Reading a nanobody interface on a bacterial YigZ family protein

The target is a bacterial protein of the YigZ family, possibly a single domain of it. The site spans a strand, two helices and the loop that follows the later helix.

Target sequence: MTPITKPAEFQVTEQRSRFLAEARPAASLDEIKGVVAAKRKKLRKANHHVWACRFHDDQGRLVEQARDDGEVGRPGMALLELLRHEDLEGMLIVSRIFGGVKLGPGGVKRAFRAAAQGALGKLGARR

Starting nanobody sequence: QVQLQESGGGLVQAGGSLRLSCVASGRNLSDFATVWFRQAPGKERKFVAAILNENTSYAESVKGRFTISRDNAKNTVHLQMNSLKPEDTAVYYCHSRDYDTFLAYWGKGTQVTVSS

The two are predicted to dock like this:
């Protein structure tokens, strides 16, 4: 399992909604709570902060969590699947600013995944 | 099998321009994130620019000078590099990742040398 060592960000615009992704280090749920809280404060117009994490805790146990934050289409699990596929330790968080056009559950999931894939792509050389 | 081939590198004077190309065979780049990285002598490989569909991202050091684009008809991603500086001297690598198969693809790199 390869740790994410530095933050990487990518933005996707889909049907006027903005999806702001960050891949970053994370090694505890307390750290993740702080990251999510900071995103809520900084991105006041964002309607949803979807995230997933994958890391070993201080007892060596694997911790995996996914959160949809009220979004349809289970985008949190899509982010966790990316961390699993890449065999990464850390977190993905994608914040959505609604743009006035509904995407439906499949469209929502694809947009969150695309933004996260863009962020992960920027880490390619460092892993 | 996907193969990536970079071209367009060379020697250029500071303030000049180069256009790099990354041509893919085996799969369409339109469905993947394509990323340019560069590696200067004695330094780690660094992110330069990325494109996914119509969405782009740039390293701060190249914003306003470099433009990434995709030509789907030729299955090619371009990096237009303007206002080149000696600090841009590096080997430039094209990278793409297939998230359905877990395969990552790297080109062999193309040398860019910017002289003062």
């Amino acid at each position: 399992m390869t740790p994410i060592t530095k933050p990487a960000e990518f933005q996707v615009t889909e049907q006027r909604s903005r999806f702001l992704a960050e891949a970053r280090p994370a090694a505890s749920l307390d750290e993740i709570k702080g990251v999510v809280a900071a995103k809520r404060k900084k991105l006041r117009k964002a309607n949803h902060h979807v995230w997933a994490c994958r890391f070993h805790d201080d007892q060596g146990r694997l911790v995996e969590q996914a959160r949809d934050d009220g979004e349809v289409g289970r985008p949190g699990m899509a982010l966790l699947e990316l961390l699993r596929h890449e065999d990464l330790e850390g977190m993905l968080i994608v914040s959505r600013i609604f743009g006035g056009v509904k995407l439906g559950p499949g469209g929502v999931k694809r947009a969150f995944r695309a933004a996260a894939q863009g962020a992960l792509g920027k880490l390619g050389a460092r892993r | 099998q996907v193969q990536l081939q970079e071209s367009g590198g060379g020697l250029v004077q500071a303030g000049g321009s180069l256009r790099l190309s990354c041509v893919a065979s085996g799969r369409n780049l339109s469905d993947f994130a394509t990323v340019w990285f560069r590696q200067a002598p004695g330094k780690e490989r660094k992110f330069v620019a990325a494109i996914l569909n119509e969405n782009t991202s740039y390293a701060e050091s190249v914003k306003g000078r470099f433009t990434i684009s995709r030509d789907n008809a030729k299955n090619t991603v371009h990096l237009q590099m303007n206002s080149l500086k000696p600090e841009d001297t590096a080997v430039y690598y094209c990278h793409s990742r297939d998230y359905d198969t877990f395969l990552a693809y790297w080109g062999k790199g193309t040398q860019v040398t910017v002289s003062s």

Residues are numbered sequentially along each chain, not by an antibody scheme. All structures and binding effects here come from prediction, not from laboratory measurement. Each mutant carries one substitution in the binder and is compared with the baseline, the best design so far.

The first mutant changes Leu52 to Ile in CDR2, where leucine rests against the target's Phe10 and Ala114. Does predicted binding get better or worse? Much worse, and the model cannot place the binder with confidence. Isoleucine branches closer to the backbone, which may spoil a close fit.

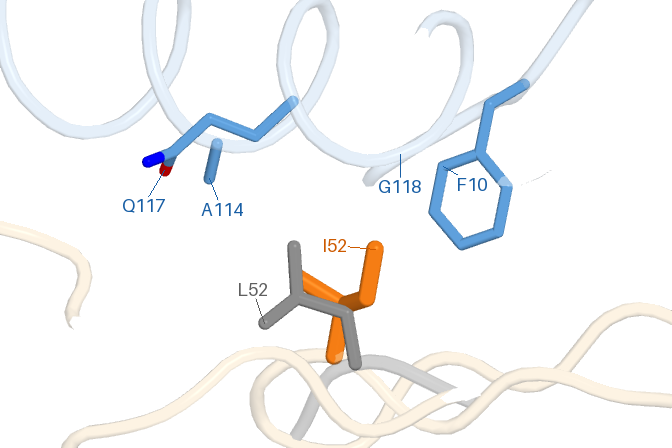
Leu52 to Ile near the target's Phe10 and Ala114, with the old side chain gray, the new one orange and target residues blue. Throughout, dashed lines are the polar contacts of just the one model drawn; the discussion ignores those that don't recur across predictions.

In CDR3, Arg97 forms a salt bridge with the target's Glu86. Is Arg97 to Tyr a predicted improvement or a regression? A regression. Tyrosine still touches Glu86 and hydrogen-bonds to it, but the bulky ring may suit this spot poorly.

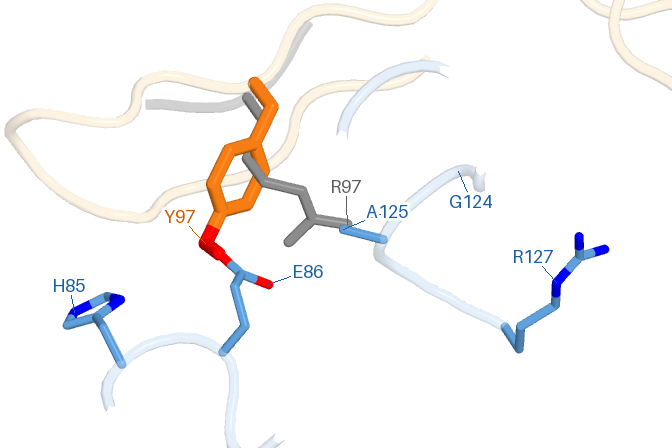
Arg97 to Tyr, with the target's His85 and Glu86.

Asn55 in CDR2 lies against the target's Phe10 and Val12 and hydrogen-bonds to the backbone of Thr13. Does Asn55 to Met undermine the baseline's modelled binding? Yes, severely, leaving no reliable pose. Methionine cannot replace the amide's hydrogen bond, which probably helps align the loop with the strand.

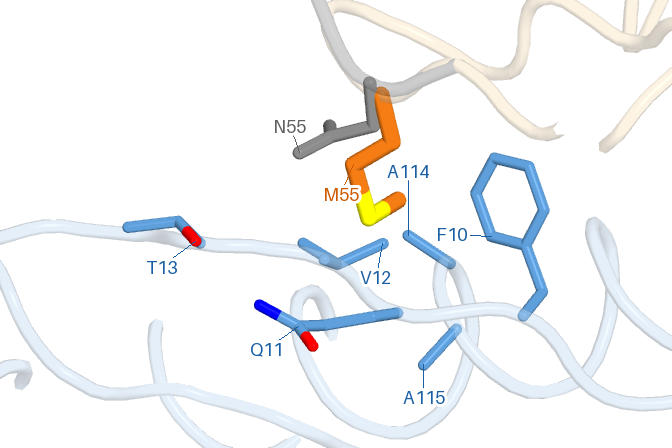
Asn55 to Met, laid onto the earlier pose, near the target's Phe10, Val12 and Thr13.

Ala50, also in CDR2, only grazes the target's Phe10 and Lys122. Would Ala50 to Tyr make a stronger or weaker candidate? Far weaker, the prediction says, and no dependable complex emerges. There is probably too little room for a ring.

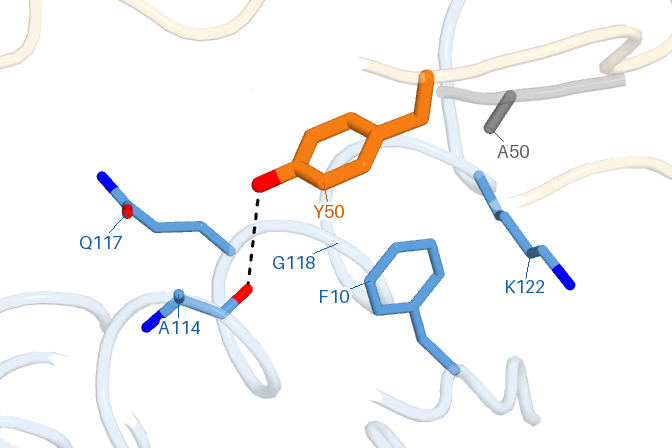
Ala50 to Tyr, with the target's Phe10 and Lys122.

Phe102 in CDR3 leans on the target's His85. Does Phe102 to Val give a better predicted binder? No, the two are about on par, and the baseline stays. Valine keeps the His85 contact and adds a backbone hydrogen bond to it, while the binder's Trp106 loses touch with the target's Gly124. Gain and loss may cancel.

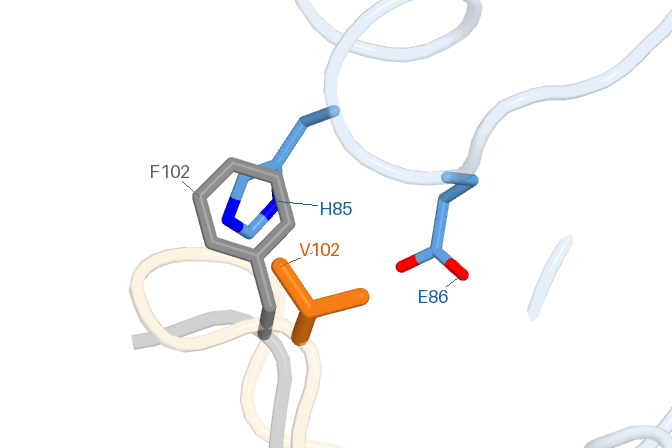
Phe102 to Val beside the target's His85 and Glu86.

The next mutant changes Arg97 to Pro, at the residue paired with the target's Glu86. Is binding expected to get worse or better? Better, and this becomes the baseline. Proline itself just brushes the target's Gly121, but contacts appear elsewhere: binder Phe37 with target Leu123, binder Tyr99 with target Leu120, and a backbone hydrogen bond from binder Phe102 to target Arg126. The salt bridge is thus dispensable. A compact, rigid residue may seat CDR3 in a way that neither arginine nor tyrosine allows.

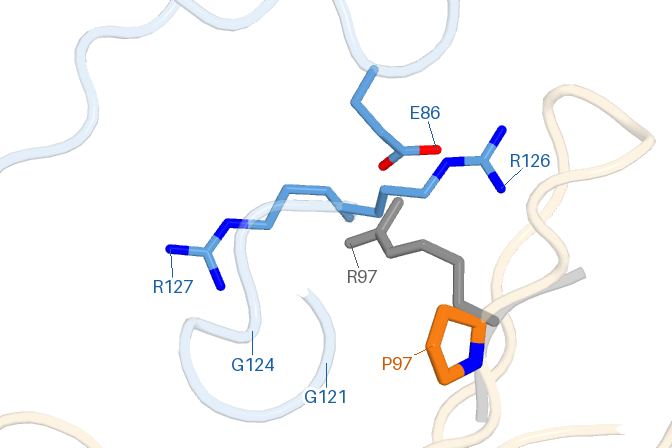
Arg97 to Pro, with the target's Glu86, Gly121 and Arg126.

Tyr99 in CDR3 now touches the target's Leu82, Glu86, Gln117 and Leu120. Its backbone hydrogen-bonds to Arg113, and its side chain to the backbone of Gly121. In modelled binding, is Tyr99 to Thr a step forward or back? A long step back, with no trustworthy pose. Threonine has a hydroxyl but presumably lacks the reach to span both helices.

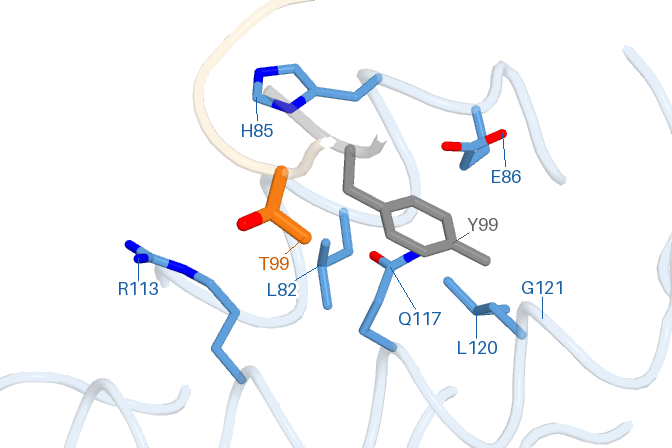
Tyr99 to Thr among the target's Leu82, Glu86, Gln117 and Leu120.

Leu103 in CDR3 hydrogen-bonds through its backbone to the target's Arg126. Does Leu103 to Pro undercut what the baseline does well? Yes, predicted binding falls sharply. Proline makes no lasting contact, and the binder's Phe102, Ala104 and Trp106 all lose their links to Arg126. Lacking a backbone NH and restricting the chain's shape, proline probably distorts this stretch.

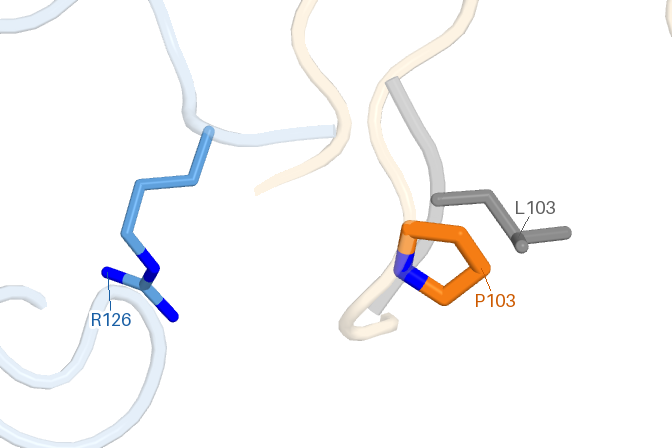
Leu103 to Pro beside the target's Arg126.

Ser57 in CDR2 contacts the target's Phe10 and Lys122 and hydrogen-bonds to the lysine. Would Ser57 to Lys be expected to bind more strongly or more weakly? Far more weakly, and its placement is uncertain. A long, positive side chain beside Lys122 probably brings repulsion and crowding.

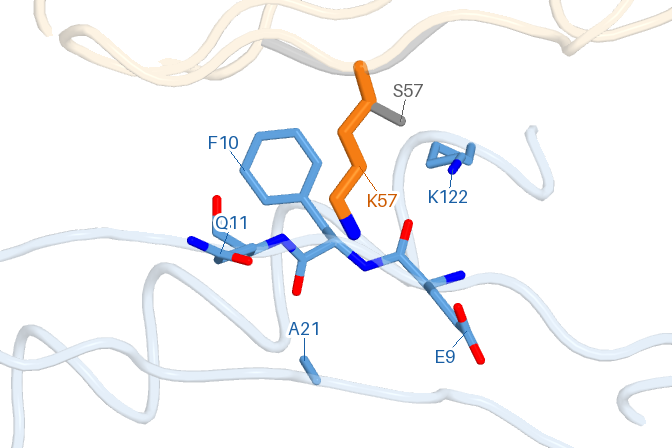
Ser57 to Lys, laid onto the earlier pose, near the target's Phe10 and Lys122.

Another mutant changes Leu52 to Trp, at the contact with the target's Phe10 and Ala114. Is it a better predicted binder than the baseline? No, a far poorer one, without a convincing pose. Together with the isoleucine result, this suggests a space that tolerates neither extra bulk nor different branching.

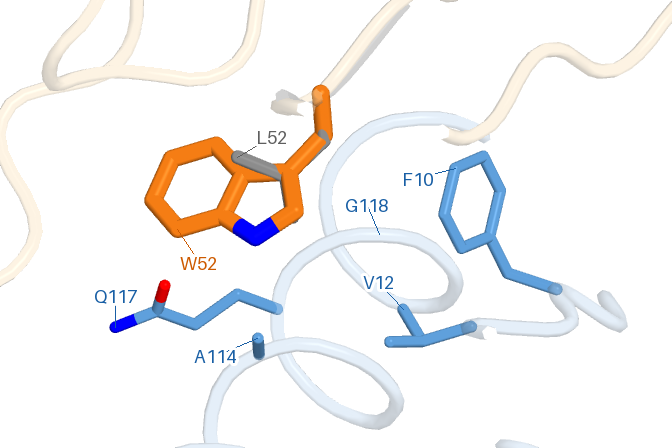
Leu52 to Trp, laid onto the earlier pose, near the target's Phe10 and Ala114.

Ser57 to Asp replaces the serine that touches the target's Phe10 and hydrogen-bonds to Lys122. Does computed binding get better or worse? Better, so the substitution joins Pro97 in the baseline. Aspartate keeps the Phe10 contact and forms a salt bridge with Lys122. Charge pairing would explain why aspartate helps where lysine hurts.

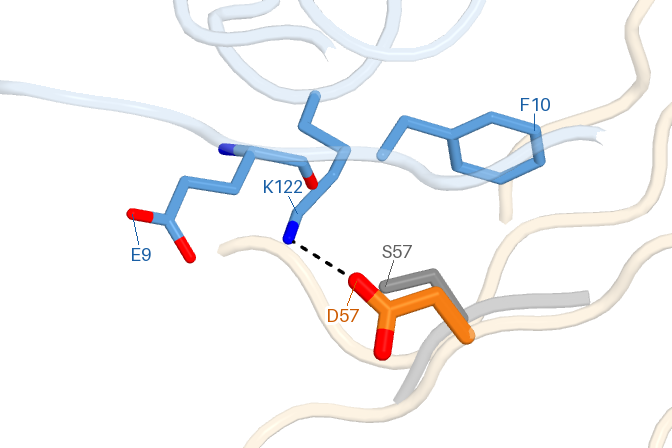
Ser57 to Asp, with the target's Glu9, Phe10 and Lys122.

Ala104 in CDR3 sits against the target's Arg126. Is Ala104 to His an improvement or a regression in the model? A large improvement, and it is carried forward. Histidine hydrogen-bonds to the target's Glu86 and rests on Ala125. The binder's Phe102 gains contact with target Leu82 and Glu86, although binder Thr101 loses a backbone hydrogen bond to target His85. The polar ring seems to give Glu86 a partner while drawing CDR3 against that helix.

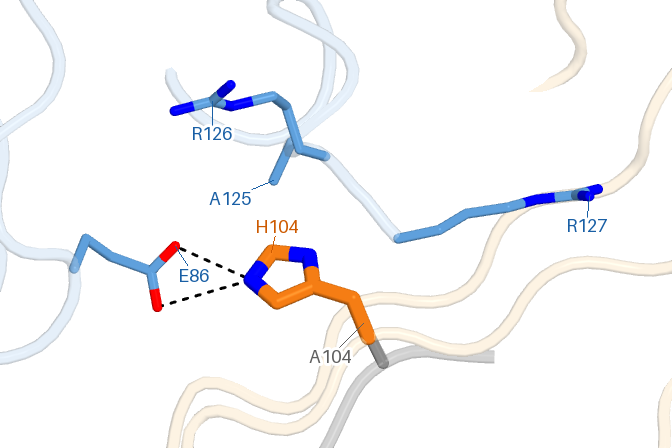
Ala104 to His, with the target's Glu86, Ala125 and Arg126.

Tyr99 still touches the target's Leu82, Glu86, Gln117 and Leu120 and bonds to Arg113 and Gly121. Does Tyr99 to His undermine the baseline's predicted binding? Yes, heavily. Histidine retains only the Gln117 contact, and the binder's Phe102 comes away from target Leu82. The smaller, more polar ring probably cannot cover the leucines or reach Gly121.

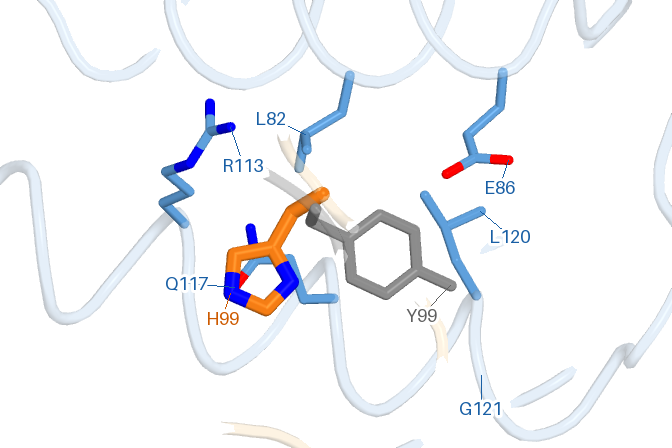
Tyr99 to His among the target's Leu82, Gln117, Leu120 and Gly121.

Tyr99 to Arg replaces that same tyrosine between the target's helices. Is this a stronger or weaker candidate? Far weaker by prediction, with no credible docked arrangement. Arginine has length, but it is flexible and charged. All three replacements suggest a need for tyrosine's combination of a broad ring and a hydroxyl at the tip.

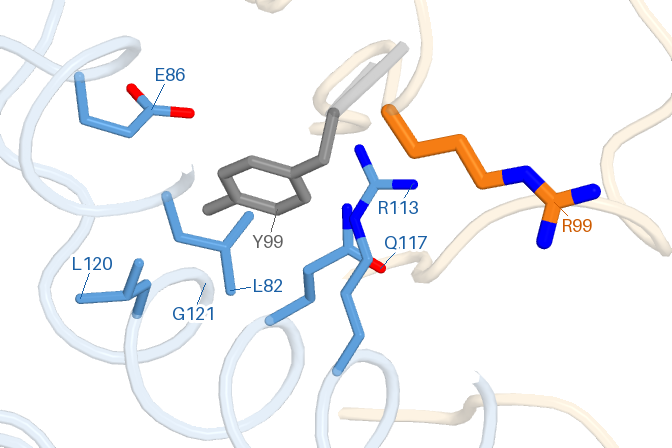
Tyr99 to Arg, with the target's Leu82, Glu86, Arg113 and Leu120.

Phe102 now lies against the target's Leu82, His85 and Glu86. Is Phe102 to Leu expected to bind better than the baseline? No, it is a poorer binder in the model. Leucine keeps His85 and Glu86 but misses Leu82. The binder's Tyr99 loses its bond to target Arg113, though binder His95 gains packing and a hydrogen bond with target Ala125. Valine was tolerated before Phe102 reached Leu82, so the ring may matter only once it can make that contact.

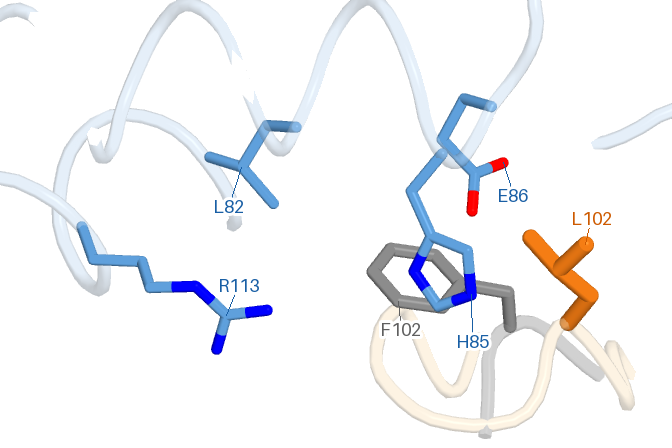
Phe102 to Leu beside the target's Leu82, His85 and Glu86.

The best design overall combines Ser57 to Asp, Arg97 to Pro and Ala104 to His. It is predicted to bind far better than the starting nanobody, and its interface is modelled with confidence.

Final sequence: QVQLQESGGGLVQAGGSLRLSCVASGRNLSDFATVWFRQAPGKERKFVAAILNENTDYAESVKGRFTISRDNAKNTVHLQMNSLKPEDTAVYYCHSPDYDTFLHYWGKGTQVTVSS

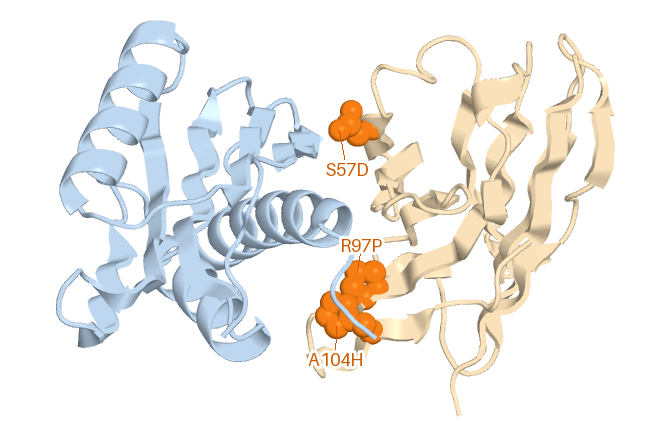
The final complex, with the target pale blue, the binder pale orange and the side chains that differ from the start as orange spheres.

For this target, the predictions favor a closely fitted CDR2 around the target's Phe10. That means a small residue at binder position 50, leucine at 52, asparagine at 55 to bond with the target strand, and a short acidic side chain at 57 facing the target's Lys122.

In CDR3, they favor tyrosine at 99 spanning the helices, phenylalanine at 102 reaching the target's Leu82, histidine at 104 bonding to its Glu86, and proline at 97 to shape the loop. The binder's Asp100 also pairs with the target's Arg113, while binder Val35, Phe37, Phe47 and Trp106 cover the target from Gly121 to Gly124, although none of these five was varied.

The predictions argue against bulk at binder positions 50 and 52, altered branching at 52, losing the amide at 55, positive charge at 57, proline at 103, and each replacement tried for Tyr99.